Side-chain replacements in a minibinder against Veillonella flavodoxin

The target is flavodoxin from Veillonella.

Target sequence: MKLVEQVLKYIVCPWRRWLHYRHEQGNMRHSLVLMTTLVLMLVTGCGSGNGGATEATGTTATTMTPQGKALVVYYSWSGHTKEMAEAIQANTGADIYRIEPKEPYTNDYDTLVRLAKEERSEGKRPAMAKAAPDLQDYDTVYLGFPNWWGDMPMLLYTFLDSVDLSGKKVVVFCTSGGSGFSDTVNTIKRLEPNATVVEGLHVRDNAIDSVSGAVSTWLGKSNK

Starting minibinder: DDDDDEEAQREYRQLMAEYRALRERRDRNGASDEIEEEIEEVERELADYMFDDNPNRRARRRQ

Predicted structure:
């Protein structure tokens, strides 16, 4: 994976002015910080944010199956992410919540691709059709979305703005056309500094028919 | 599967290089209808890699 190339691409993308604006409003600041940190490490070798604190990732206990207090939260347009979310729910016994936009998206894929780019460039926060559930009783949240232009759909930002994830474990999962998580896990970490955000599973659109097996292997459960 | 993934990554890298070159050319020489159309075409091709939710792409057929 060439994350540096993707991050550099975002700097020189047609949305450079919009990315800078969103960063000042808190949405894109994490991407610019990552790029600045990388440049500083290349030029000066100074990593003040990387101080001698533990480099251990001892917060990663990704193979645990939470008992009874987990929630799967997801958005899906084509159903790819929905199938993945349902597989996670089946393997964990978690409750499940689908984020739905108040104004439904078009049913046309080519129109959606353009619309998603516009939403991202304009920093929109599409309204949700229903209020987010109360998260008070959940210790673990599986958060899932399709990768849209290297990012979460803007609807996911609306959800994240509406809930308090402090003290919770957030396990990120996504579906993609081939770009994987992109920078989304780091973005969520920056948006939710008081949550324990961990990278979960990514599944490509051409492997959705095998998603149940992929999820079962990832979670460490037998399919029997 | 590994061969398909490697080919897809090579195609993605080629499209990204083309996209970057077109945008740099637009930045140097100014926008025109022709260069904007080329950029939009490459963006549509890039969507196959950077955008989930294509209902017709790469779903494995049930056997």
């Amino acid at each position: 994976m060439k994350l540096v190339e993707q991050v550099l691409k975002y700097i020189v993308c047609p949305w450079r002015r919009w990315l800078h604006y969103r960063h000042e409003q808190g949405n894109m600041r994490h991407s610019l910080v990552l790029m600045t940190t990388l440049v500083l490490m290349l030029v000066t070798g100074c990593g003040s944010g990387n101080g001698g604190a533990t480099e251990a990732t001892g917060t990663t206990a990704t193979t645990m199956t939470p008992q009874g207090k987990a929630l799967v939260v997801y958005y899906s347009w084509s159903g790819h992410t929905k199938e993945m979310a349902e597989a996670i729910q089946a393997n964990t016994g978690a409750d499940i919540y689908r984020i739905e936009p108040k104004e439904p998206y078009t049913n046309d894929y080519d129109t959606l691709v353009r619309l998603a780019k516009e939403e991202r460039s304009e920093g929109k926060r599409p309204a949700m059709a229903k209020a987010a559930p109360d998260l008070q009783d959940y210790d673990t949240v599986y958060l899932g979305f399709p990768n849209w232009w290297g990012d979460m759909p803007m609807l996911l930002y609306t959800f994240l703005d509406s809930v308090d994830l402090s003290g919770k474990k957030v396990v990120v999962f996504c579906t993609s056309g081939g770009s994987g998580f992109s920078d989304t896990v780091n973005t969520i970490k920056r948006l939710e500094p008081n949550a324990t955000v961990v990278e979960g599973l990514h599944v490509r659109d051409n492997a959705i028919d095998s998603v149940s097996g992929a999820v079962s292997t990832w979670l460490g459960k037998s399919n029997k | 599967d590994d061969d398909d993934d490697e080919e897809a990554q090579r195609e993605y890298r080629q499209l990204m290089a083309e996209y970057r070159a077109l945008r740099e050319r637009r930045d140097r020489n100014g926008a025109s209808d022709e260069i904007e159309e080329e950029i939009e075409e490459v963006e549509r091709e890039l969507a196959d890699y950077m955008f989930d939710d294509n209902p017709n792409r790469r779903a494995r057929r049930r056997q």

All structures here are computer models, and every effect on binding is an estimate that no experiment has checked.

1. What do Q9L and M50T do to the starting binder, the first parent sequence? The pair is predicted to bind more weakly and is not kept. In the parent, Q9 on helix 1 only grazes target G178, while M50 on helix 2 rests against target W149 and shares a backbone hydrogen bond with it. The variant cannot be placed reliably, and this round does not separate the two replacements.

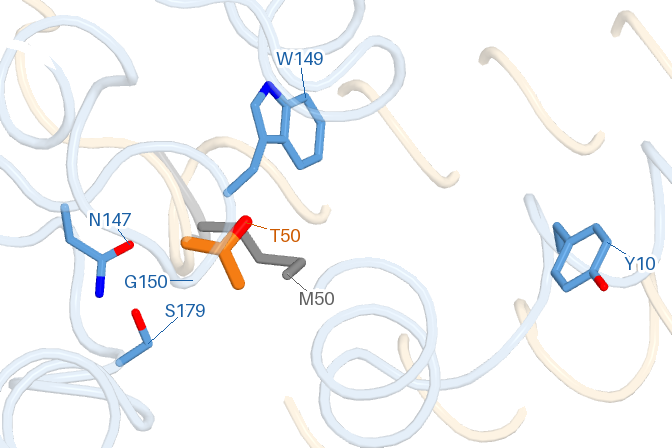
M50T is shown near target N147, W149 and G150, with the old side chain gray, the new one orange and target residues blue, as in all close-ups. Only one of the repeated predictions is pictured each time, with dashes for its possible hydrogen bonds; the text follows the consensus of the predictions, so the two can differ.

2. How does M50T fare alongside R13H in helix 1 and D33P in helix 2? Weaker binding is predicted, again without a trustworthy pose. Binder R13 and D33 have no lasting contact with the target, so M50 is the only interface residue altered, although proline could also disturb its helix.

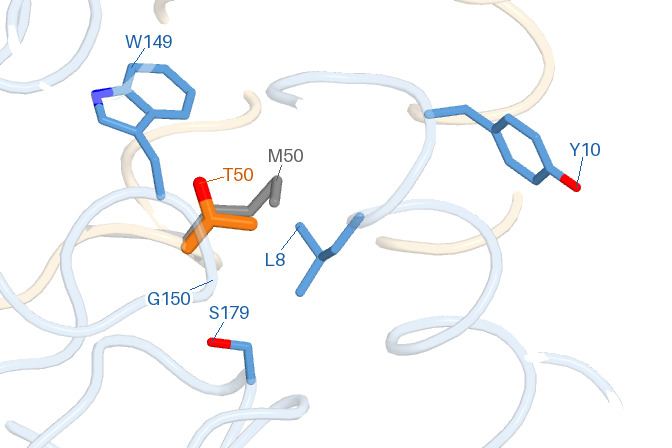
M50T is shown near target Y10, W149 and G150.

3. What does M50T do alone? It is predicted to be damaging, and no dependable pose emerges. This replacement is therefore enough to harm the starting design. Threonine is shorter than methionine and branches close to the backbone, so in these surroundings it may cover target W149 less well.

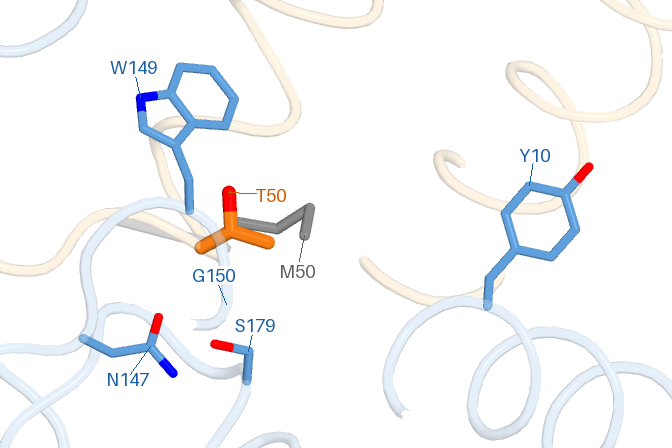
M50T is shown beside target N147, W149 and S179.

4. What follows from R23F in helix 1? It is predicted to be tolerated, without gain, and the parent sequence stays. Neither side chain holds a steady contact with the target. The pose nevertheless moves: binder L46 reaches target W149, while binder Y49 loses its bonds to the backbone of target G178 and S179. These changes may offset each other.

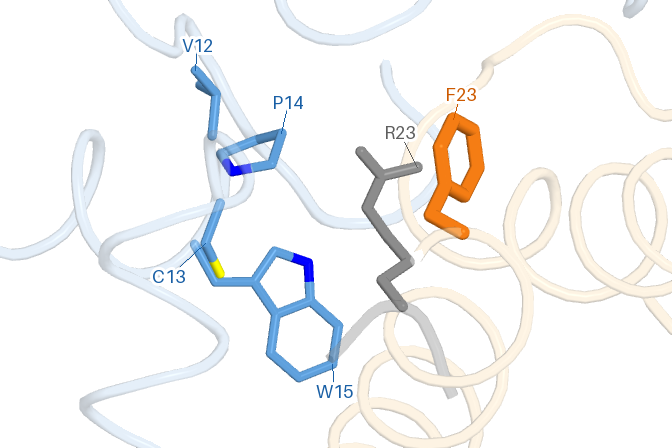
R23F is shown with target V12, C13, P14 and W15.

5. How does helix 1 take Y19P? Predicted binding is about the same, and the replacement is left behind. Position 19 stays out of the interface, but the binder shifts, perhaps because proline bends the helix. Its E11 gains a salt bridge to target R204, and its D48 a hydrogen bond to target Y109. In exchange, binder E43 and A47 let go of target K117 and V113, respectively.

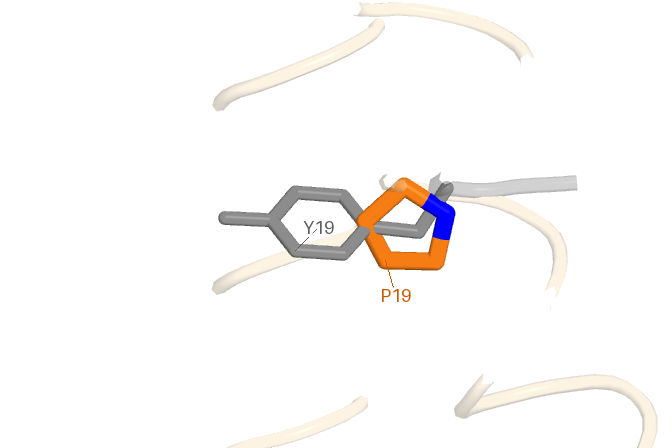
Y19P is shown with the old binder laid onto the new pose and no target residue near enough to draw.

6. What is the effect of A8L, also in helix 1? The variant is predicted to bind about as tightly as the parent sequence, which stands. Alanine only brushes target R204, and leucine does no more, so the extra hydrophobic bulk appears to find nothing useful to cover.

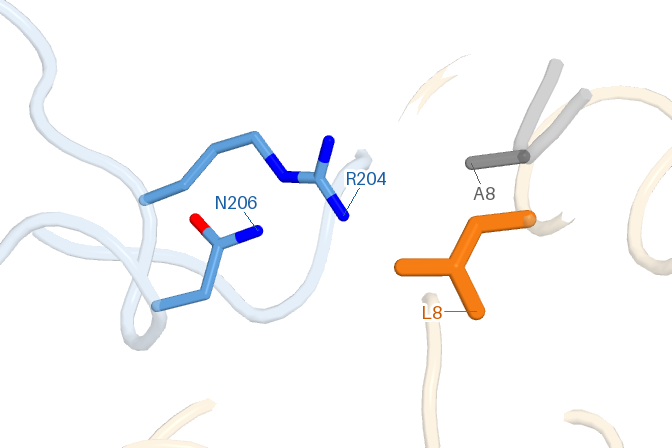
A8L is shown near target R204 and N206.

7. What happens with R20E, D48N and R57K, one in each helix? Together they are predicted to be tolerated, but bring no advantage and are not retained. Binder position 20 stays clear of the target, and position 48 remains marginal. K57 preserves both the salt bridge to target D205 and the like-charge encounter with target R204, while a hydrogen bond to target G177 gives way to one with H80. Keeping the positive charge plausibly keeps the balance.

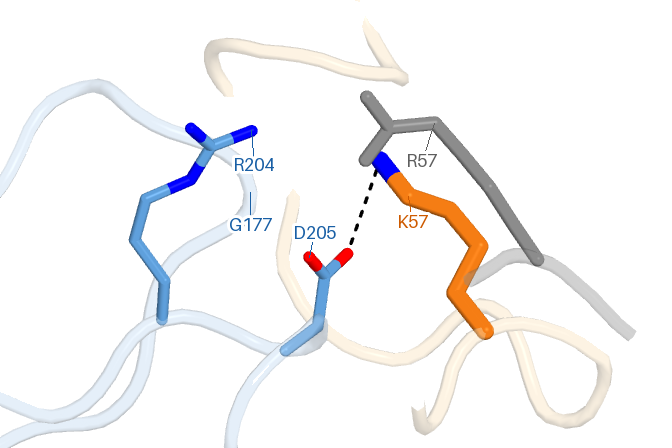
R57K is shown with target G177, R204 and D205.

8. Where do D48Y, F51Y and R58G leave the binder? Binding is predicted to be essentially unchanged, so the parent sequence remains. F51, at the end of helix 2, sits among target Y109, L112, V113, A116, W148 and W149, a largely hydrophobic pocket. In a shifted pose, Y51 keeps much of this packing and hydrogen-bonds to the target backbone at L112 and G177, but leaves A116 and W149. Binder Y48 stays peripheral, and G58 gives up the contact with target N206. The pocket seems able to accept either aromatic ring.

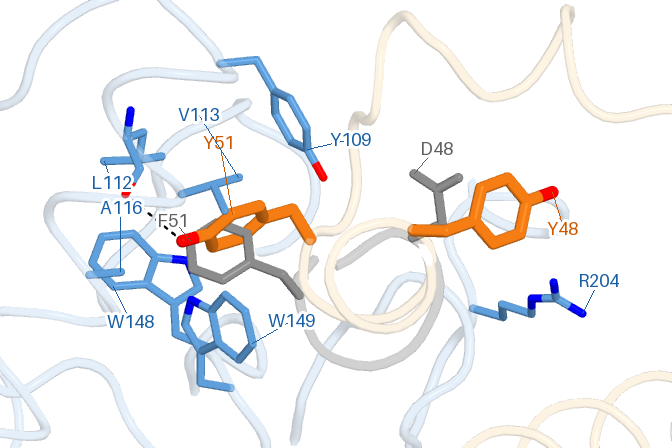
F51Y and D48Y are shown with target Y109, L112, V113, W148, W149 and R204.

9. What comes of pairing R13H with M50T? This variant is predicted to bind more weakly and is discarded. Its position on the target is uncertain, as with M50T alone. Changing binder R13, which lies outside the interface, apparently cannot make up for disturbing the contact with target W149.

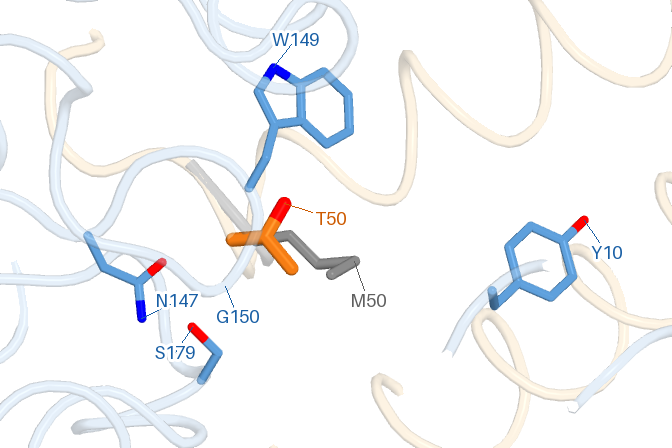
M50T is shown with target N147, W149 and G150.

10. What about L46I with M50T, a helical turn apart? The pair is predicted to bind more tightly and becomes the parent sequence. Binder L46 had no steady contact, but in the new pose I46 lies against target W149. T50 nestles against target N147 and W149, hydrogen-bonds to the W149 backbone and forms a backbone bond with G177. Binder A8 and Q9 also settle onto the target's G178–G180 loop, although binder D52 loses some contacts. Since M50T alone is predicted to be damaging, isoleucine probably supplies the packing that lets threonine's hydroxyl become useful. L46I is not tested alone.

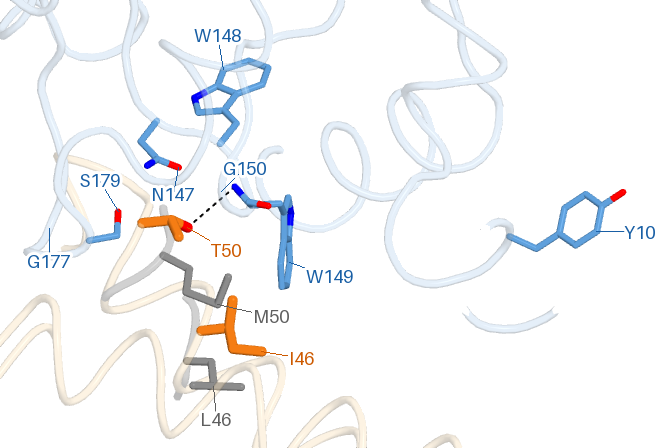
M50T and L46I are shown around target N147, W148, W149 and G177.

11. What does D52G do in the loop after helix 2? It is predicted to be advantageous and is carried forward. Binder D52 hydrogen-bonds to target S78 and T175 and presses against H80, T175 and S176. G52 uses its backbone to bond with target H80, T175 and N147. As the pose adjusts, neighboring binder D53 gains hydrogen bonds to target S78 and contact with P146. Glycine may let the loop fit more easily while avoiding the cost of partly burying a charge.

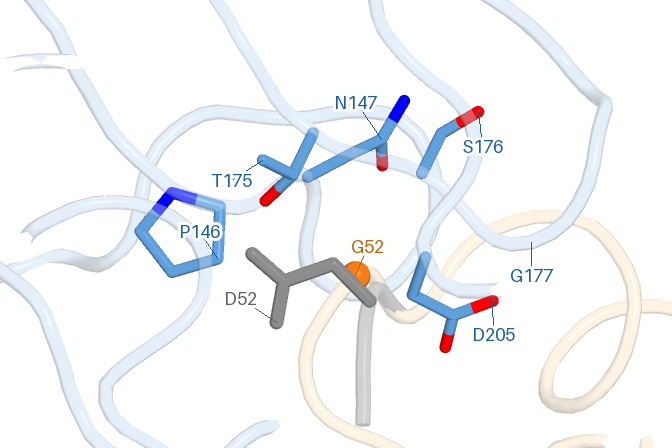
D52G is shown near target P146, N147, T175 and S176, with the old binder laid onto the new pose.

12. How does the binder respond to T50E? Much weaker binding is predicted, so T50 stays. Glutamate still touches target W149 and bonds to it through the backbone, but threonine's side-chain hydrogen bond, its contact with target G150 and its backbone bond to G177 disappear. Binder E43 and I46 also come away from W149. A long, charged side chain probably fits poorly between the tryptophan and the nearby backbone, where uncharged methionine or threonine can sit.

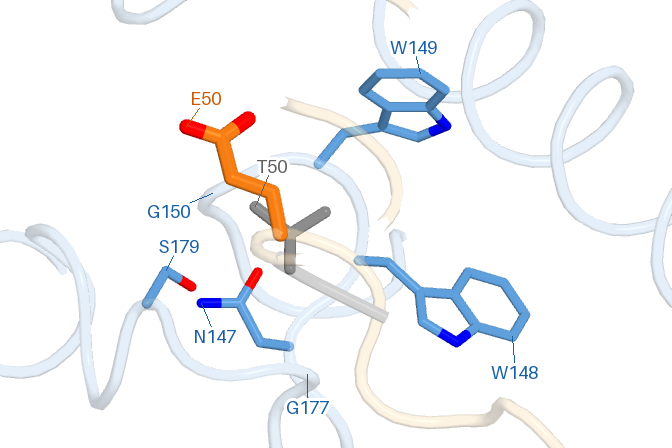
T50E is shown among target N147, W149, G150 and G177.

13. What is the result of A21E in helix 1 with P55V and R57Y in helix 3? The combination is predicted to be severely damaging and is dropped. Binder position 21 stays away from the target, V55 meets target Y109 as proline did, and Y57 lies against target D205 and N206 as arginine did. These contacts do not explain the loss, and no single replacement can be blamed.

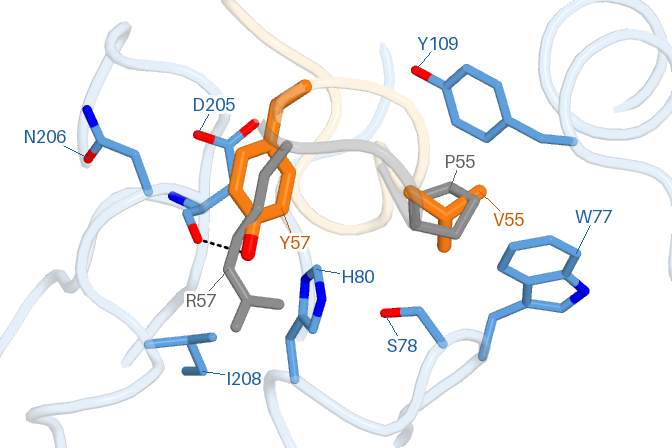
R57Y and P55V are shown with target Y109, D205 and N206.

14. How do Y12T and Q14L in helix 1 work out with D53P in the loop? Tighter binding is predicted, and all three enter the parent sequence. Binder T12 keeps tyrosine's contact with target S179, and position 14 remains outside the interface. D53 had engaged target W77, S78, P146 and W148, whereas P53 only skims Y109. In the altered pose, binder D5 gains a salt bridge to target R204, Q9 reaches G180, and E43 leans on K117, while T50 loses its hydrogen bond to W149. Proline may steer the loop into a better overall fit, but the gain belongs to the set.

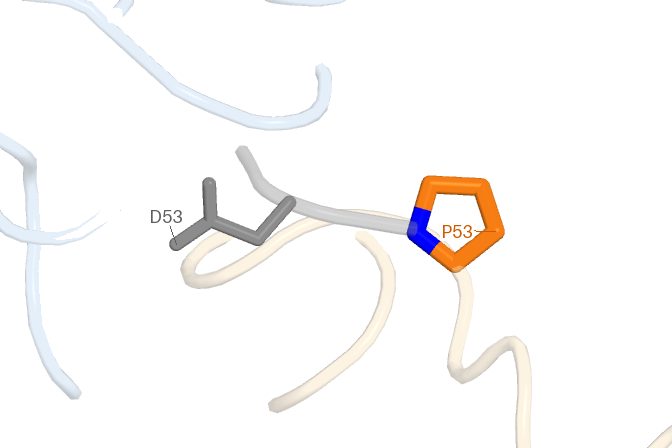
D53P is shown with the old binder laid onto the new pose and no target residue within drawing range.

15. What do A8S and E43V bring? The variant is predicted to bind more weakly, and neither replacement is kept. Binder S8 retains the contact with target G178 and adds a hydrogen bond to R204. On helix 2, V43 still touches target W149 but loses glutamate's packing and salt bridge with K117. The missing charge pair is the likelier cause, though the pose also shifts and neither replacement is isolated.

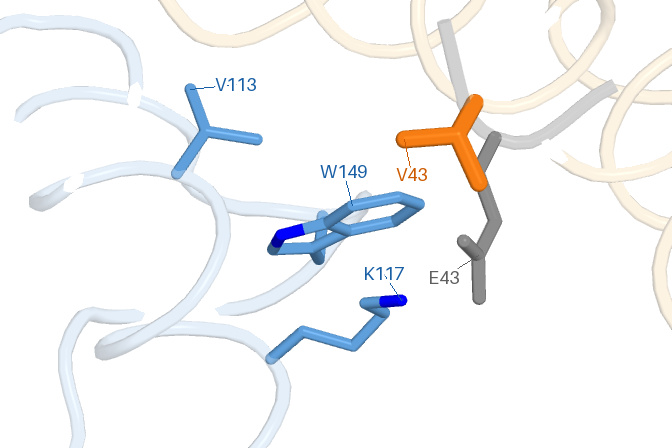
E43V is shown with target V113, K117 and W149.

16. How do T50E and G52D act together? They are predicted to be strongly damaging, and the parent sequence is unchanged. There, binder T50 contacts target N147, W149 and G177, and the G52 backbone hydrogen-bonds to target Y109. The variant has no reliable pose to compare. The result agrees with rounds 11 and 12, which separately favor glycine over aspartate and threonine over glutamate at these positions.

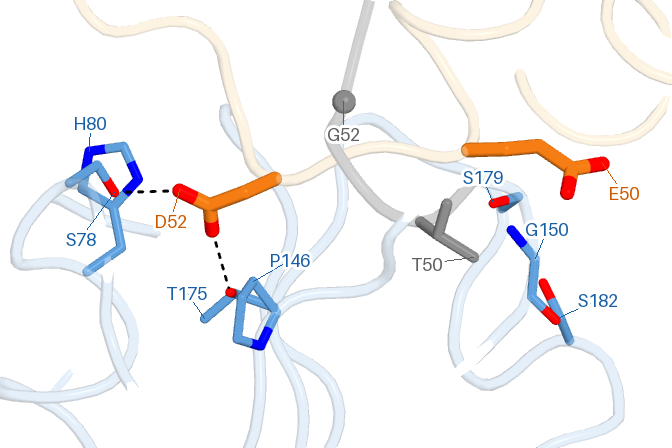
T50E and G52D are shown near target H80, P146, G150 and T175.

17. What happens with Y49H, T50V and G52R? This set is predicted to bind far more weakly and is not adopted. In the parent sequence, binder Y49 covers target G178 and makes backbone hydrogen bonds along G177–S179. Histidine offers a smaller ring, valine lacks threonine's hydroxyl, and arginine puts bulk and charge where glycine had neither. Any of these could matter, and the modeling yields no credible pose to help distinguish them.

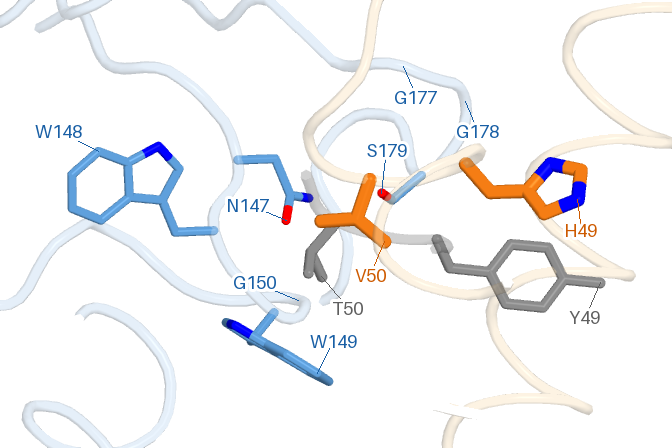
T50V and Y49H are shown with target N147, W149, G177, G178 and S179.

The best design comes from round 14 and carries Y12T, Q14L, L46I, M50T, D52G and D53P. It has a confidently modeled interface and is predicted to bind far more tightly than the starting design.

Final sequence: DDDDDEEAQRETRLLMAEYRALRERRDRNGASDEIEEEIEEVEREIADYTFGPNPNRRARRRQ

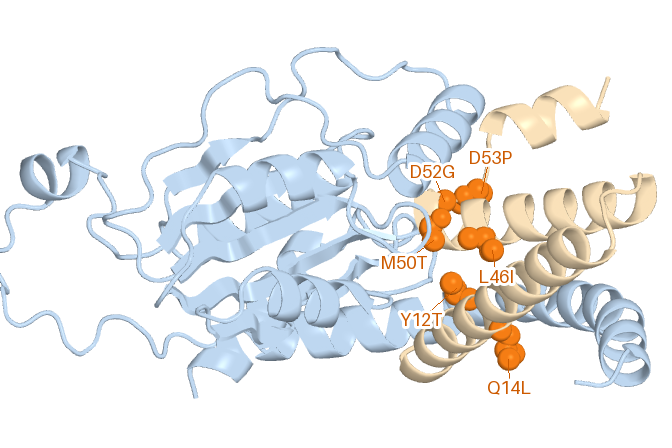
The whole final complex shows the target in pale blue, the binder in pale orange and the side chains that differ from the start as orange spheres.

The predictions favor a binder whose second helix covers target W149 and the neighboring hydrophobic pocket. They support an aromatic ring at binder position 51, with phenylalanine reaching target Y109, L112, V113, A116, W148 and W149. Beside W149 they favor isoleucine at 46 together with a small, uncharged threonine at 50. Binder Y49 holds the target's G177–S179 loop mainly through backbone bonds, while A8, Q9 and T12 rest along G178–G180.

Around this core, the models favor glycine at binder position 52 and accommodate proline at 53. Acidic binder residues D5, E18 and E43 pair with target R204, R17 and K117, respectively, and the binder's polar N54 and N56 hydrogen-bond to target D110, with N56 also reaching D108. Most of these outer contacts are not tested individually. The predictions argue against glutamate at 50, threonine there while leucine remains at 46, aspartate at 52 and, less certainly, giving up the acidic side chain at 43.